Client: Which surface of the target, steroid Delta-isomerase, does this 69-residue minibinder cover?

Target sequence: MPSETTMRTAMQAYLDALNNRDVARIIALFAEGGTVEDPVGSGVHDARPGLTRLVGGLPDGATFTLDTPIRASHGSGAAMAFTVRMVLDGKPIQIRSLDVMQFDDEGLITEMKAYYGPSDITS

Starting binder sequence: SDPVLGLSPPYRQRVVARYAREQGMDDAERVLLYIGFLLVAPDIVEAKGLEVTEDDPEPLLEVAAEIAQ

Folding the sequences together gives this model.
Amino acid sequence: MPSETTMRTAMQAYLDALNNRDVARIIALFAEGGTVEDPVGSGVHDARPGLTRLVGGLPDGATFTLDTPIRASHGSGAAMAFTVRMVLDGKPIQIRSLDVMQFDDEGLITEMKAYYGPSDITS
Amino acid sequence: SDPVLGLSPPYRQRVVARYAREQGMDDAERVLLYIGFLLVAPDIVEAKGLEVTEDDPEPLLEVAAEIAQ
Repeated sequence: MPSETTMRTAMQAYLDALNNRDVARIIALFAEGGTVEDPVGSGVHDARPGLTRLVGGLPDGATFTLDTPIRASHGSGAAMAFTVRMVLDGKPIQIRSLDVMQFDDEGLITEMKAYYGPSDITS
Repeated sequence: SDPVLGLSPPYRQRVVARYAREQGMDDAERVLLYIGFLLVAPDIVEAKGLEVTEDDPEPLLEVAAEIAQ
């Protein structure tokens, strides 16, 4: 079972990799066969190829700002809330996302679910 | 080249934006289309055997429609 410190460190590394467009770093955080659902309800995909495309395709200047302290747990899950700020088709957009991760015993992410509904997307 | 489908980023963005405008999408729908396009468009292209080029927007519009449904 991963330690609280291991999970907090991985969550921070995930956020840092997004802000730095560091594809190699973000996919290294995931177990082989790990999944992403972003947002929840849109379908489940293999995380390593999916995040390669997602991070590689982010608009220039996109930022990811932590809204509250990262939450670890007494188990193998952690969560964080952050705001995405980006420009899509000339229009500034914000997404308030709550990302919930599950971890394996080696501290790799096996499942990421991003929670944001229509009211969490604003301009 | 674009890491998504080998298209120029301005071209891909224009076609996706065109689809969103034609469908009257609000901001939430546009974000879902954009994220979905990044996550799954290559898989849809492969699964459907589509030929995606900058000479013909229709295959890319078909991908956008698949993602949006």

Consultant: It covers a helical stretch from G50 to G57, strand residues including L88, K91, I93 and I95, and loops carrying P39, H45, D89, I121 and S123. The binder's second helix makes most of the contact, with help from its first. All structures and outcomes here are computed predictions, untested by experiment.

Client: What does the substitution I35→N do in the binder's second helix?

Consultant: It is predicted to be tolerated, with no clear change. Isoleucine rests against target D38, whereas asparagine only grazes target D38, P39, L54 and Y116. That packing may be dispensable, but the starting design remains the running best.

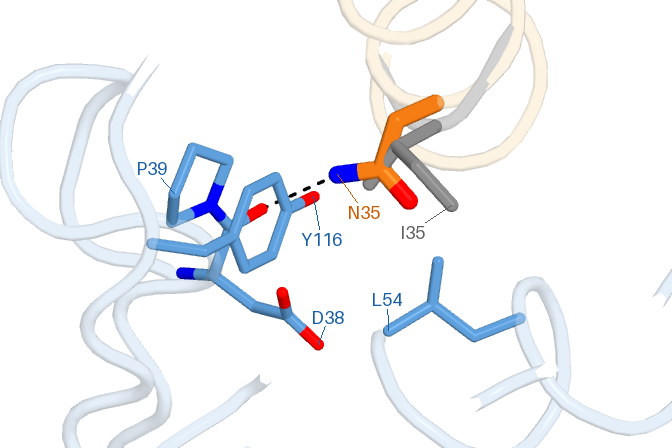
I35→N near target D38, P39, L54 and Y116, with the old side chain gray, the new one orange and target residues blue. Each close-up shows one of several predicted models, with close polar atoms joined by dashes; the text counts only contacts that most of the models share.

Client: And D43→A, farther along that helix?

Consultant: Predicted binding is about the same, so the substitution is not kept. The aspartate only brushes target R53 in this design, and alanine has no lasting contact, so there seems little to lose.

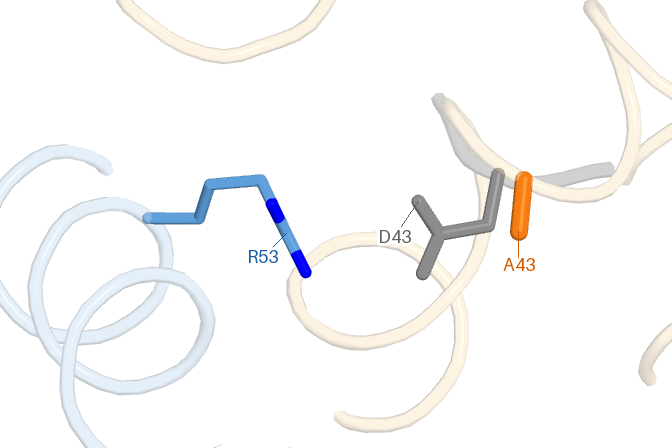
D43→A beside target R53.

Client: How does the candidate with M25→K, in a binder loop, fare?

Consultant: It is predicted to bind about as tightly as the running best, which stays. Neither methionine nor lysine holds a contact with the target. Some contacts shift elsewhere, with binder Q13 reaching target L88 and D89 while binder Y34 leaves target P59, to no net effect.

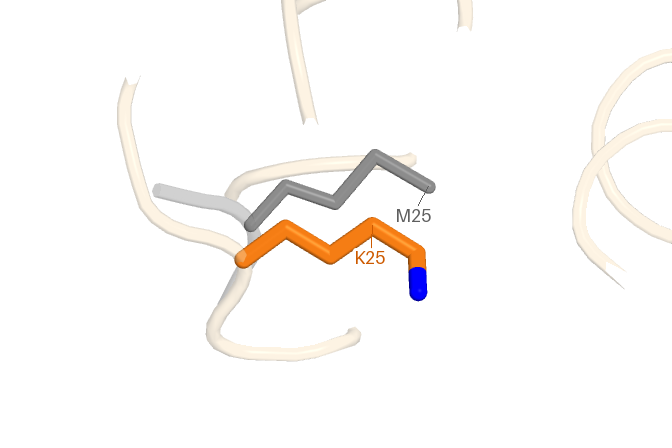
M25→K, with no target residue close enough to show.

Client: What about D27→Y in the second helix?

Consultant: This candidate is predicted to bind more weakly and is set aside. Aspartate forms a salt bridge with target K91 and a hydrogen bond to target S123. Tyrosine lies against both but makes neither bond, which suggests that bulk cannot replace a negative charge beside the lysine.

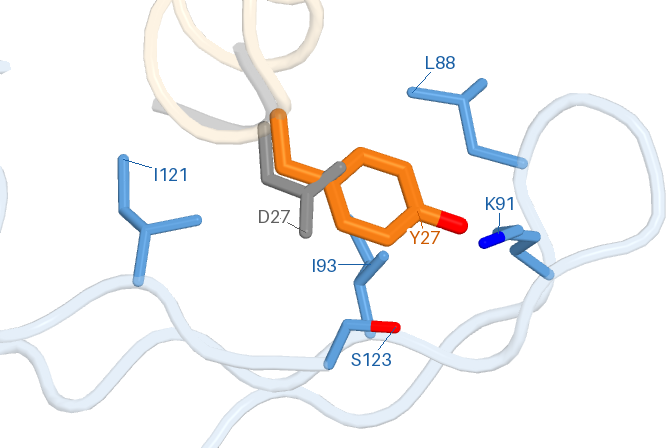
D27→Y among target L88, K91, I93, I121 and S123.

Client: And R30→M, about a turn along?

Consultant: That is predicted to be advantageous, and it becomes the running best. Arginine donates a hydrogen bond to the backbone of target L88, but puts its positive charge near target K91. Methionine is neutral and settles against L88. Relief of repulsion and a hydrophobic contact probably outweigh the lost bond. Binder Q13 also gains contacts with target L88 and D89, although these appear with M25→K too, without benefit.

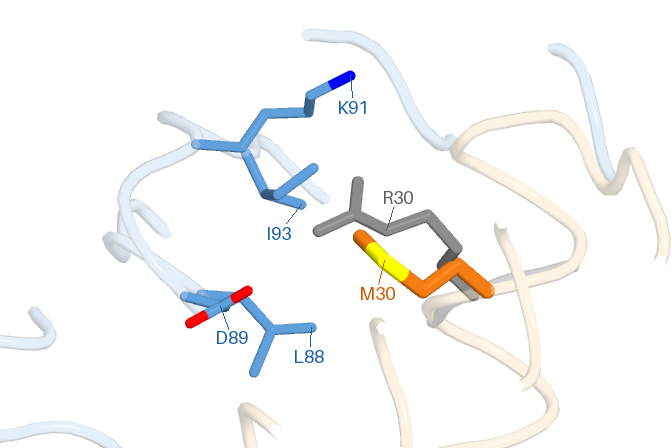
R30→M with target L88, D89, K91 and I93.

Client: With binder M30 in place, what does the loop substitution T53→S do?

Consultant: The candidate is predicted to bind more tightly, so the running best now carries M30 and S53. Neither threonine nor serine at this binder position stays in touch with the target, and the hydrogen bond from binder Q13 to target D89 disappears. The contacts do not explain the gain.

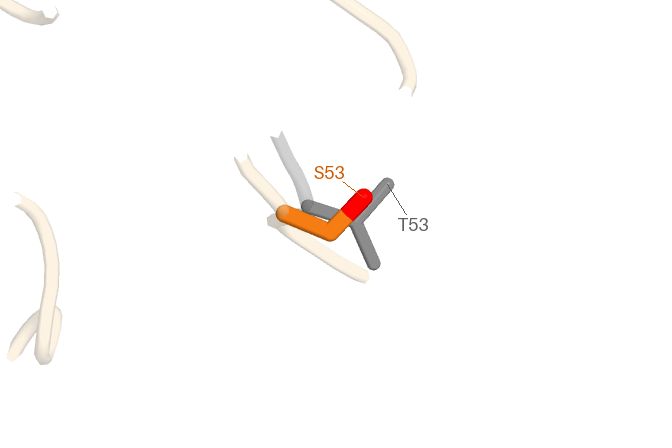
Binder T53→S, with no target residue near enough to draw.

Client: What happens with P42→D in the second helix?

Consultant: It is predicted to be damaging, so proline stays. The proline ring rests on target R53, while aspartate hardly reaches it despite the opposite charge. A new salt bridge from binder D2 to the same arginine apparently fails to compensate.

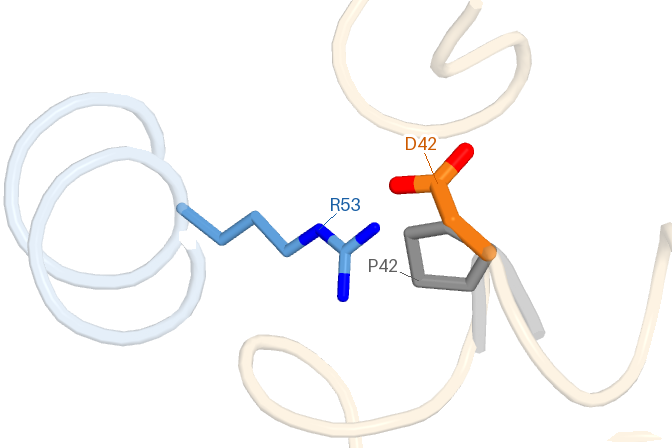
P42→D beside target R53.

Client: And P42→Y at the same position?

Consultant: Weaker binding is predicted here too. Tyrosine does lie against target R53, but that arginine loses its hydrogen bond with the backbone of binder L39 and a salt bridge that binder D43 makes in the running best. The larger ring may unsettle its neighbours, and it is not adopted.

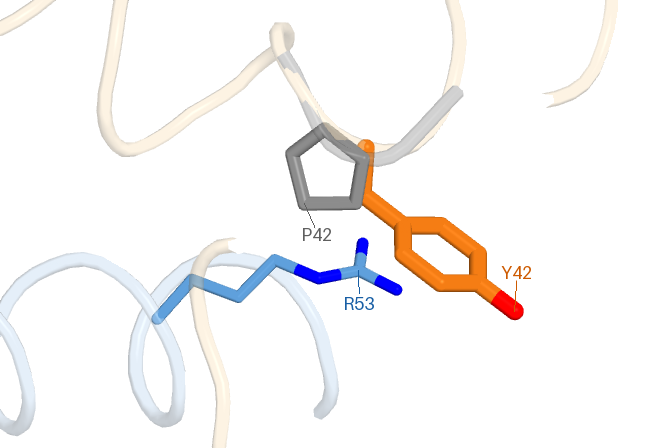
P42→Y next to target R53.

Client: How about A28→Y, early in the second helix?

Consultant: This candidate is predicted to bind more weakly, and alanine is retained. Alanine fits against target P118 and I121. Tyrosine keeps those contacts, adds target Y116 and G117, and hydrogen-bonds to the Y116 backbone. However, binder D27 loses its packing against target K91 and S123, and binder V31 leaves target I93. Making room for the ring plausibly disturbs more valuable contacts nearby.

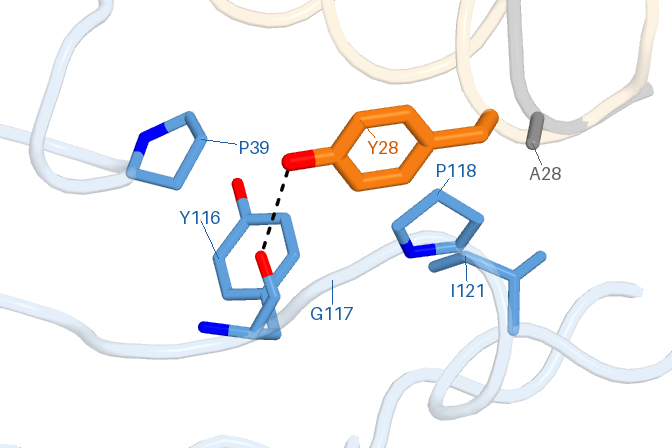
A28→Y among target P39, Y116, G117, P118 and I121.

Client: Back at binder position 42, what does P42→E give?

Consultant: The substitution is predicted to be damaging and is dropped. Glutamate trades proline's packing on target R53 for a salt bridge with it. Charge pairing is evidently not enough, perhaps because proline offers a close fit or a backbone shape that a flexible side chain cannot.

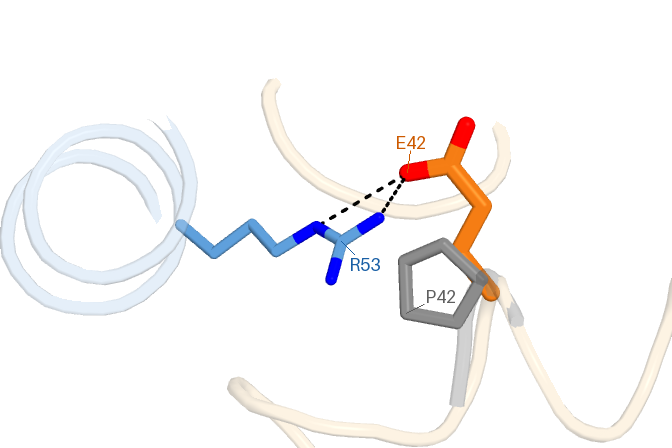
P42→E with target R53.

Client: What about D27→P?

Consultant: It is predicted to bind more weakly than the running best, which keeps its aspartate. Proline touches target S123, but the hydrogen bond to it and the salt bridge to target K91 are gone. Tyrosine loses the same bonds, strengthening the inference that they matter.

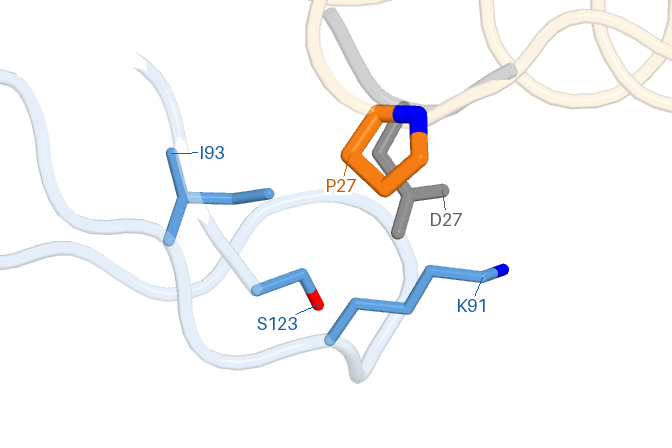
D27→P near target K91, I93 and S123.

Client: And M30→R, restoring the original residue?

Consultant: That candidate is predicted to bind much more weakly, so methionine stays. Arginine regains its hydrogen bond to the backbone of target L88, but gives up methionine's packing there and again sits near the positive target K91. Both directions of the exchange thus point to a preference for a neutral, hydrophobic side chain.

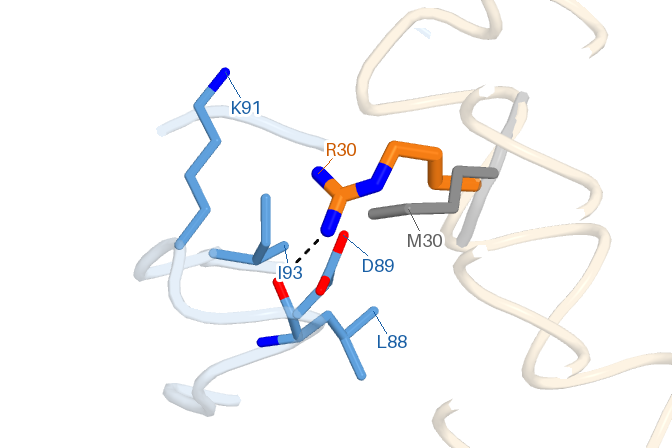
M30→R with target L88, D89, K91 and I93.

Client: What does P10→E do in the first helix?

Consultant: It is predicted to be damaging and is not carried forward. Neither residue has a persistent target contact, and binder Q13 even gains contacts with target D89, so the interface offers no explanation. Proline might help shape the start of this helix.

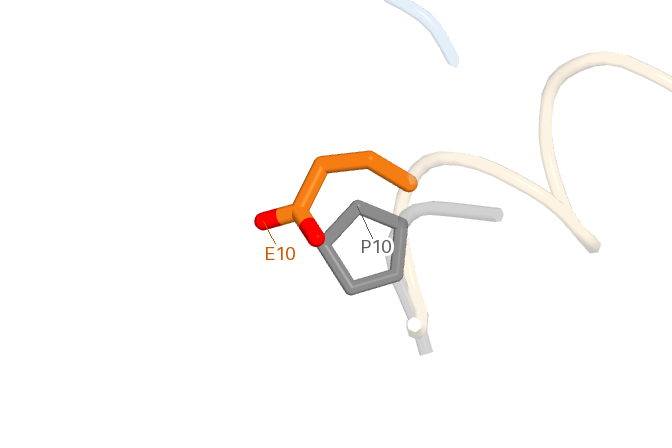
P10→E, with no target residue within drawing range.

Client: And P9→L, next door?

Consultant: This one is predicted to be tolerated, leaving the running best unchanged. Proline skims target G56, G57 and L58, while leucine sits more firmly on G57. The extra contact seems to bring no net benefit.

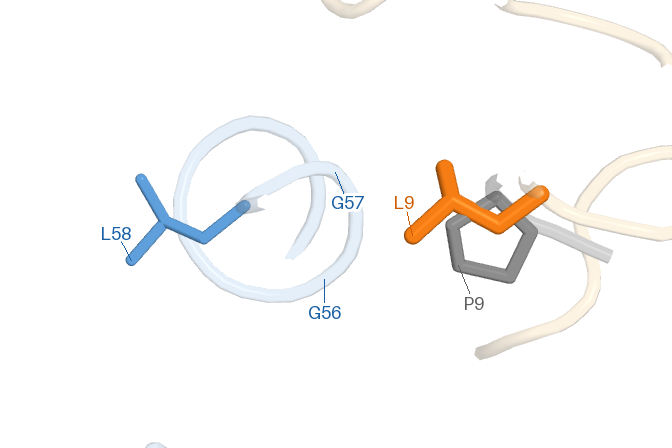
P9→L beside target G56, G57 and L58.

Client: How does P42→W fare?

Consultant: Far weaker binding is predicted, and proline remains. Tryptophan lies against target R53 just as proline does, so the contacts alone do not explain the drop. With acidic and aromatic replacements all falling short, proline's compact ring or constrained backbone is the likely asset.

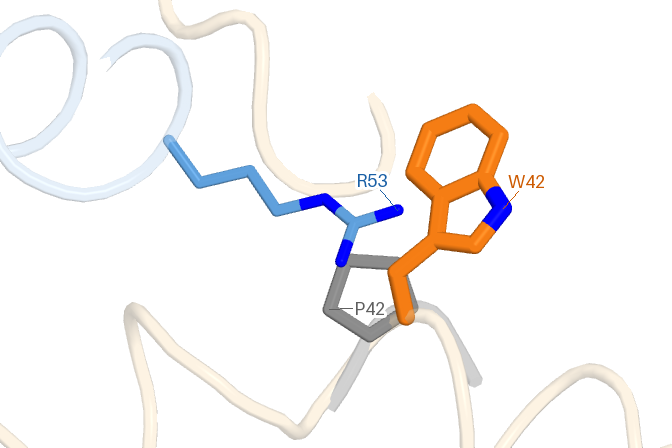
P42→W alongside target R53.

Client: What about L38→M in the second helix?

Consultant: The candidate is predicted to bind more weakly and is passed over. Both side chains meet target L54 and G57, so the partners are unchanged. Branched leucine may simply fit this surface better than the more flexible methionine.

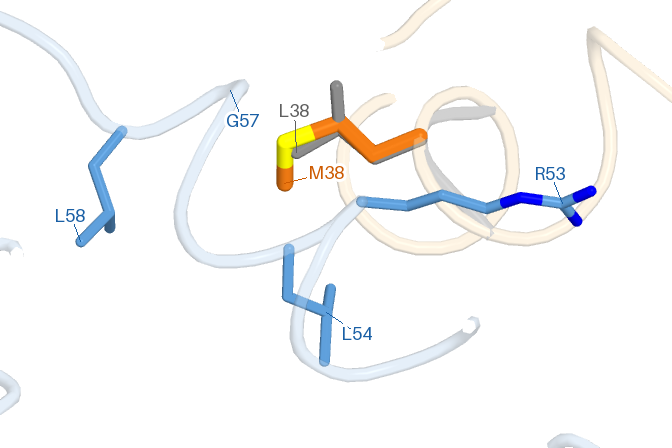
L38→M with target R53, L54, G57 and L58.

Client: And L38→F?

Consultant: That is predicted to be severely damaging, so leucine stays. Phenylalanine also meets target L54 and G57, but neighbouring binder L39 loses its contact with L54. Both replacements are hydrophobic, which suggests that this position depends on leucine's particular shape and size.

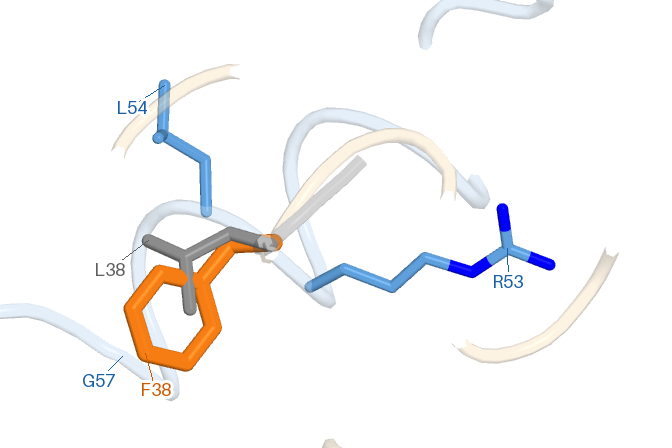
L38→F near target R53, L54 and G57.

Client: What does V40→D do in the same helix?

Consultant: It is predicted to bind more tightly and becomes the running best. Valine makes only glancing contact with target H45, whereas aspartate forms a hydrogen bond to it. A polar partner probably suits the histidine better, though binder L5 also comes to rest on target R53 and may contribute.

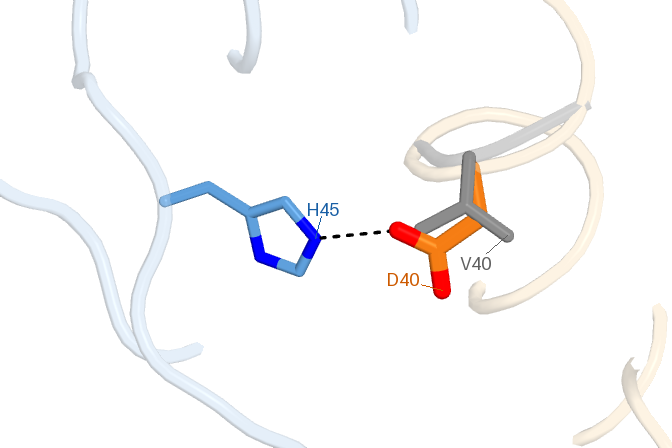
V40→D beside target H45.

Client: Which design is best overall?

Consultant: The one carrying R30→M, V40→D and T53→S. It is predicted to bind far more tightly than the starting design, and its interface is modelled with confidence.

Final binder sequence: SDPVLGLSPPYRQRVVARYAREQGMDDAEMVLLYIGFLLDAPDIVEAKGLEVSEDDPEPLLEVAAEIAQ

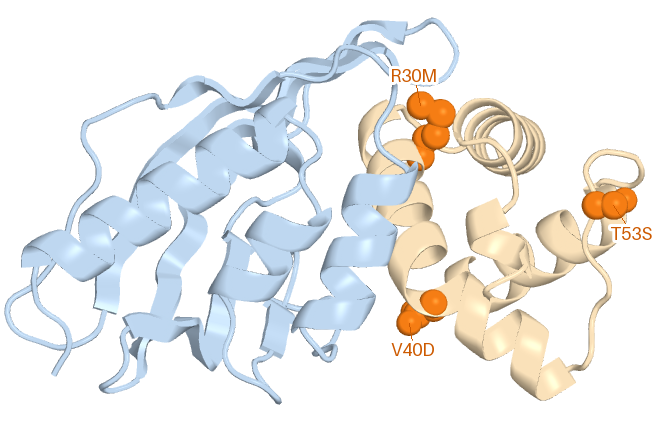
The whole final complex, with the target pale blue, the binder pale orange and the side chains changed by R30→M, V40→D and T53→S as orange spheres.

Client: So what does this target want from a binder?

Consultant: The predictions favor a helix with a closely fitting hydrophobic face and well-placed polar groups toward its ends. On that face, they favor methionine at binder position 30 against target L88, a small alanine at 28 against target I121, and leucine at 38 against target L54 and G57. Binder V31, L32, Y34 and L39 also carry the interface, though no substitution probes them.

Toward the ends, they favor aspartate at binder position 27 for target K91 and S123, aspartate at 40 for target H45, and proline at 42 against target R53. Away from the contacts, binder S53 and P10 are preferred for unclear reasons. Binder positions 9, 25, 35 and 43 each tolerate the one alternative tried.

They argue against a positive charge near target K91, against giving up the acid at binder position 27, and against aromatic bulk at binder positions 28, 38 and 42. An added hydrogen bond or salt bridge is no guarantee of tighter predicted binding when it displaces a side chain that already fits.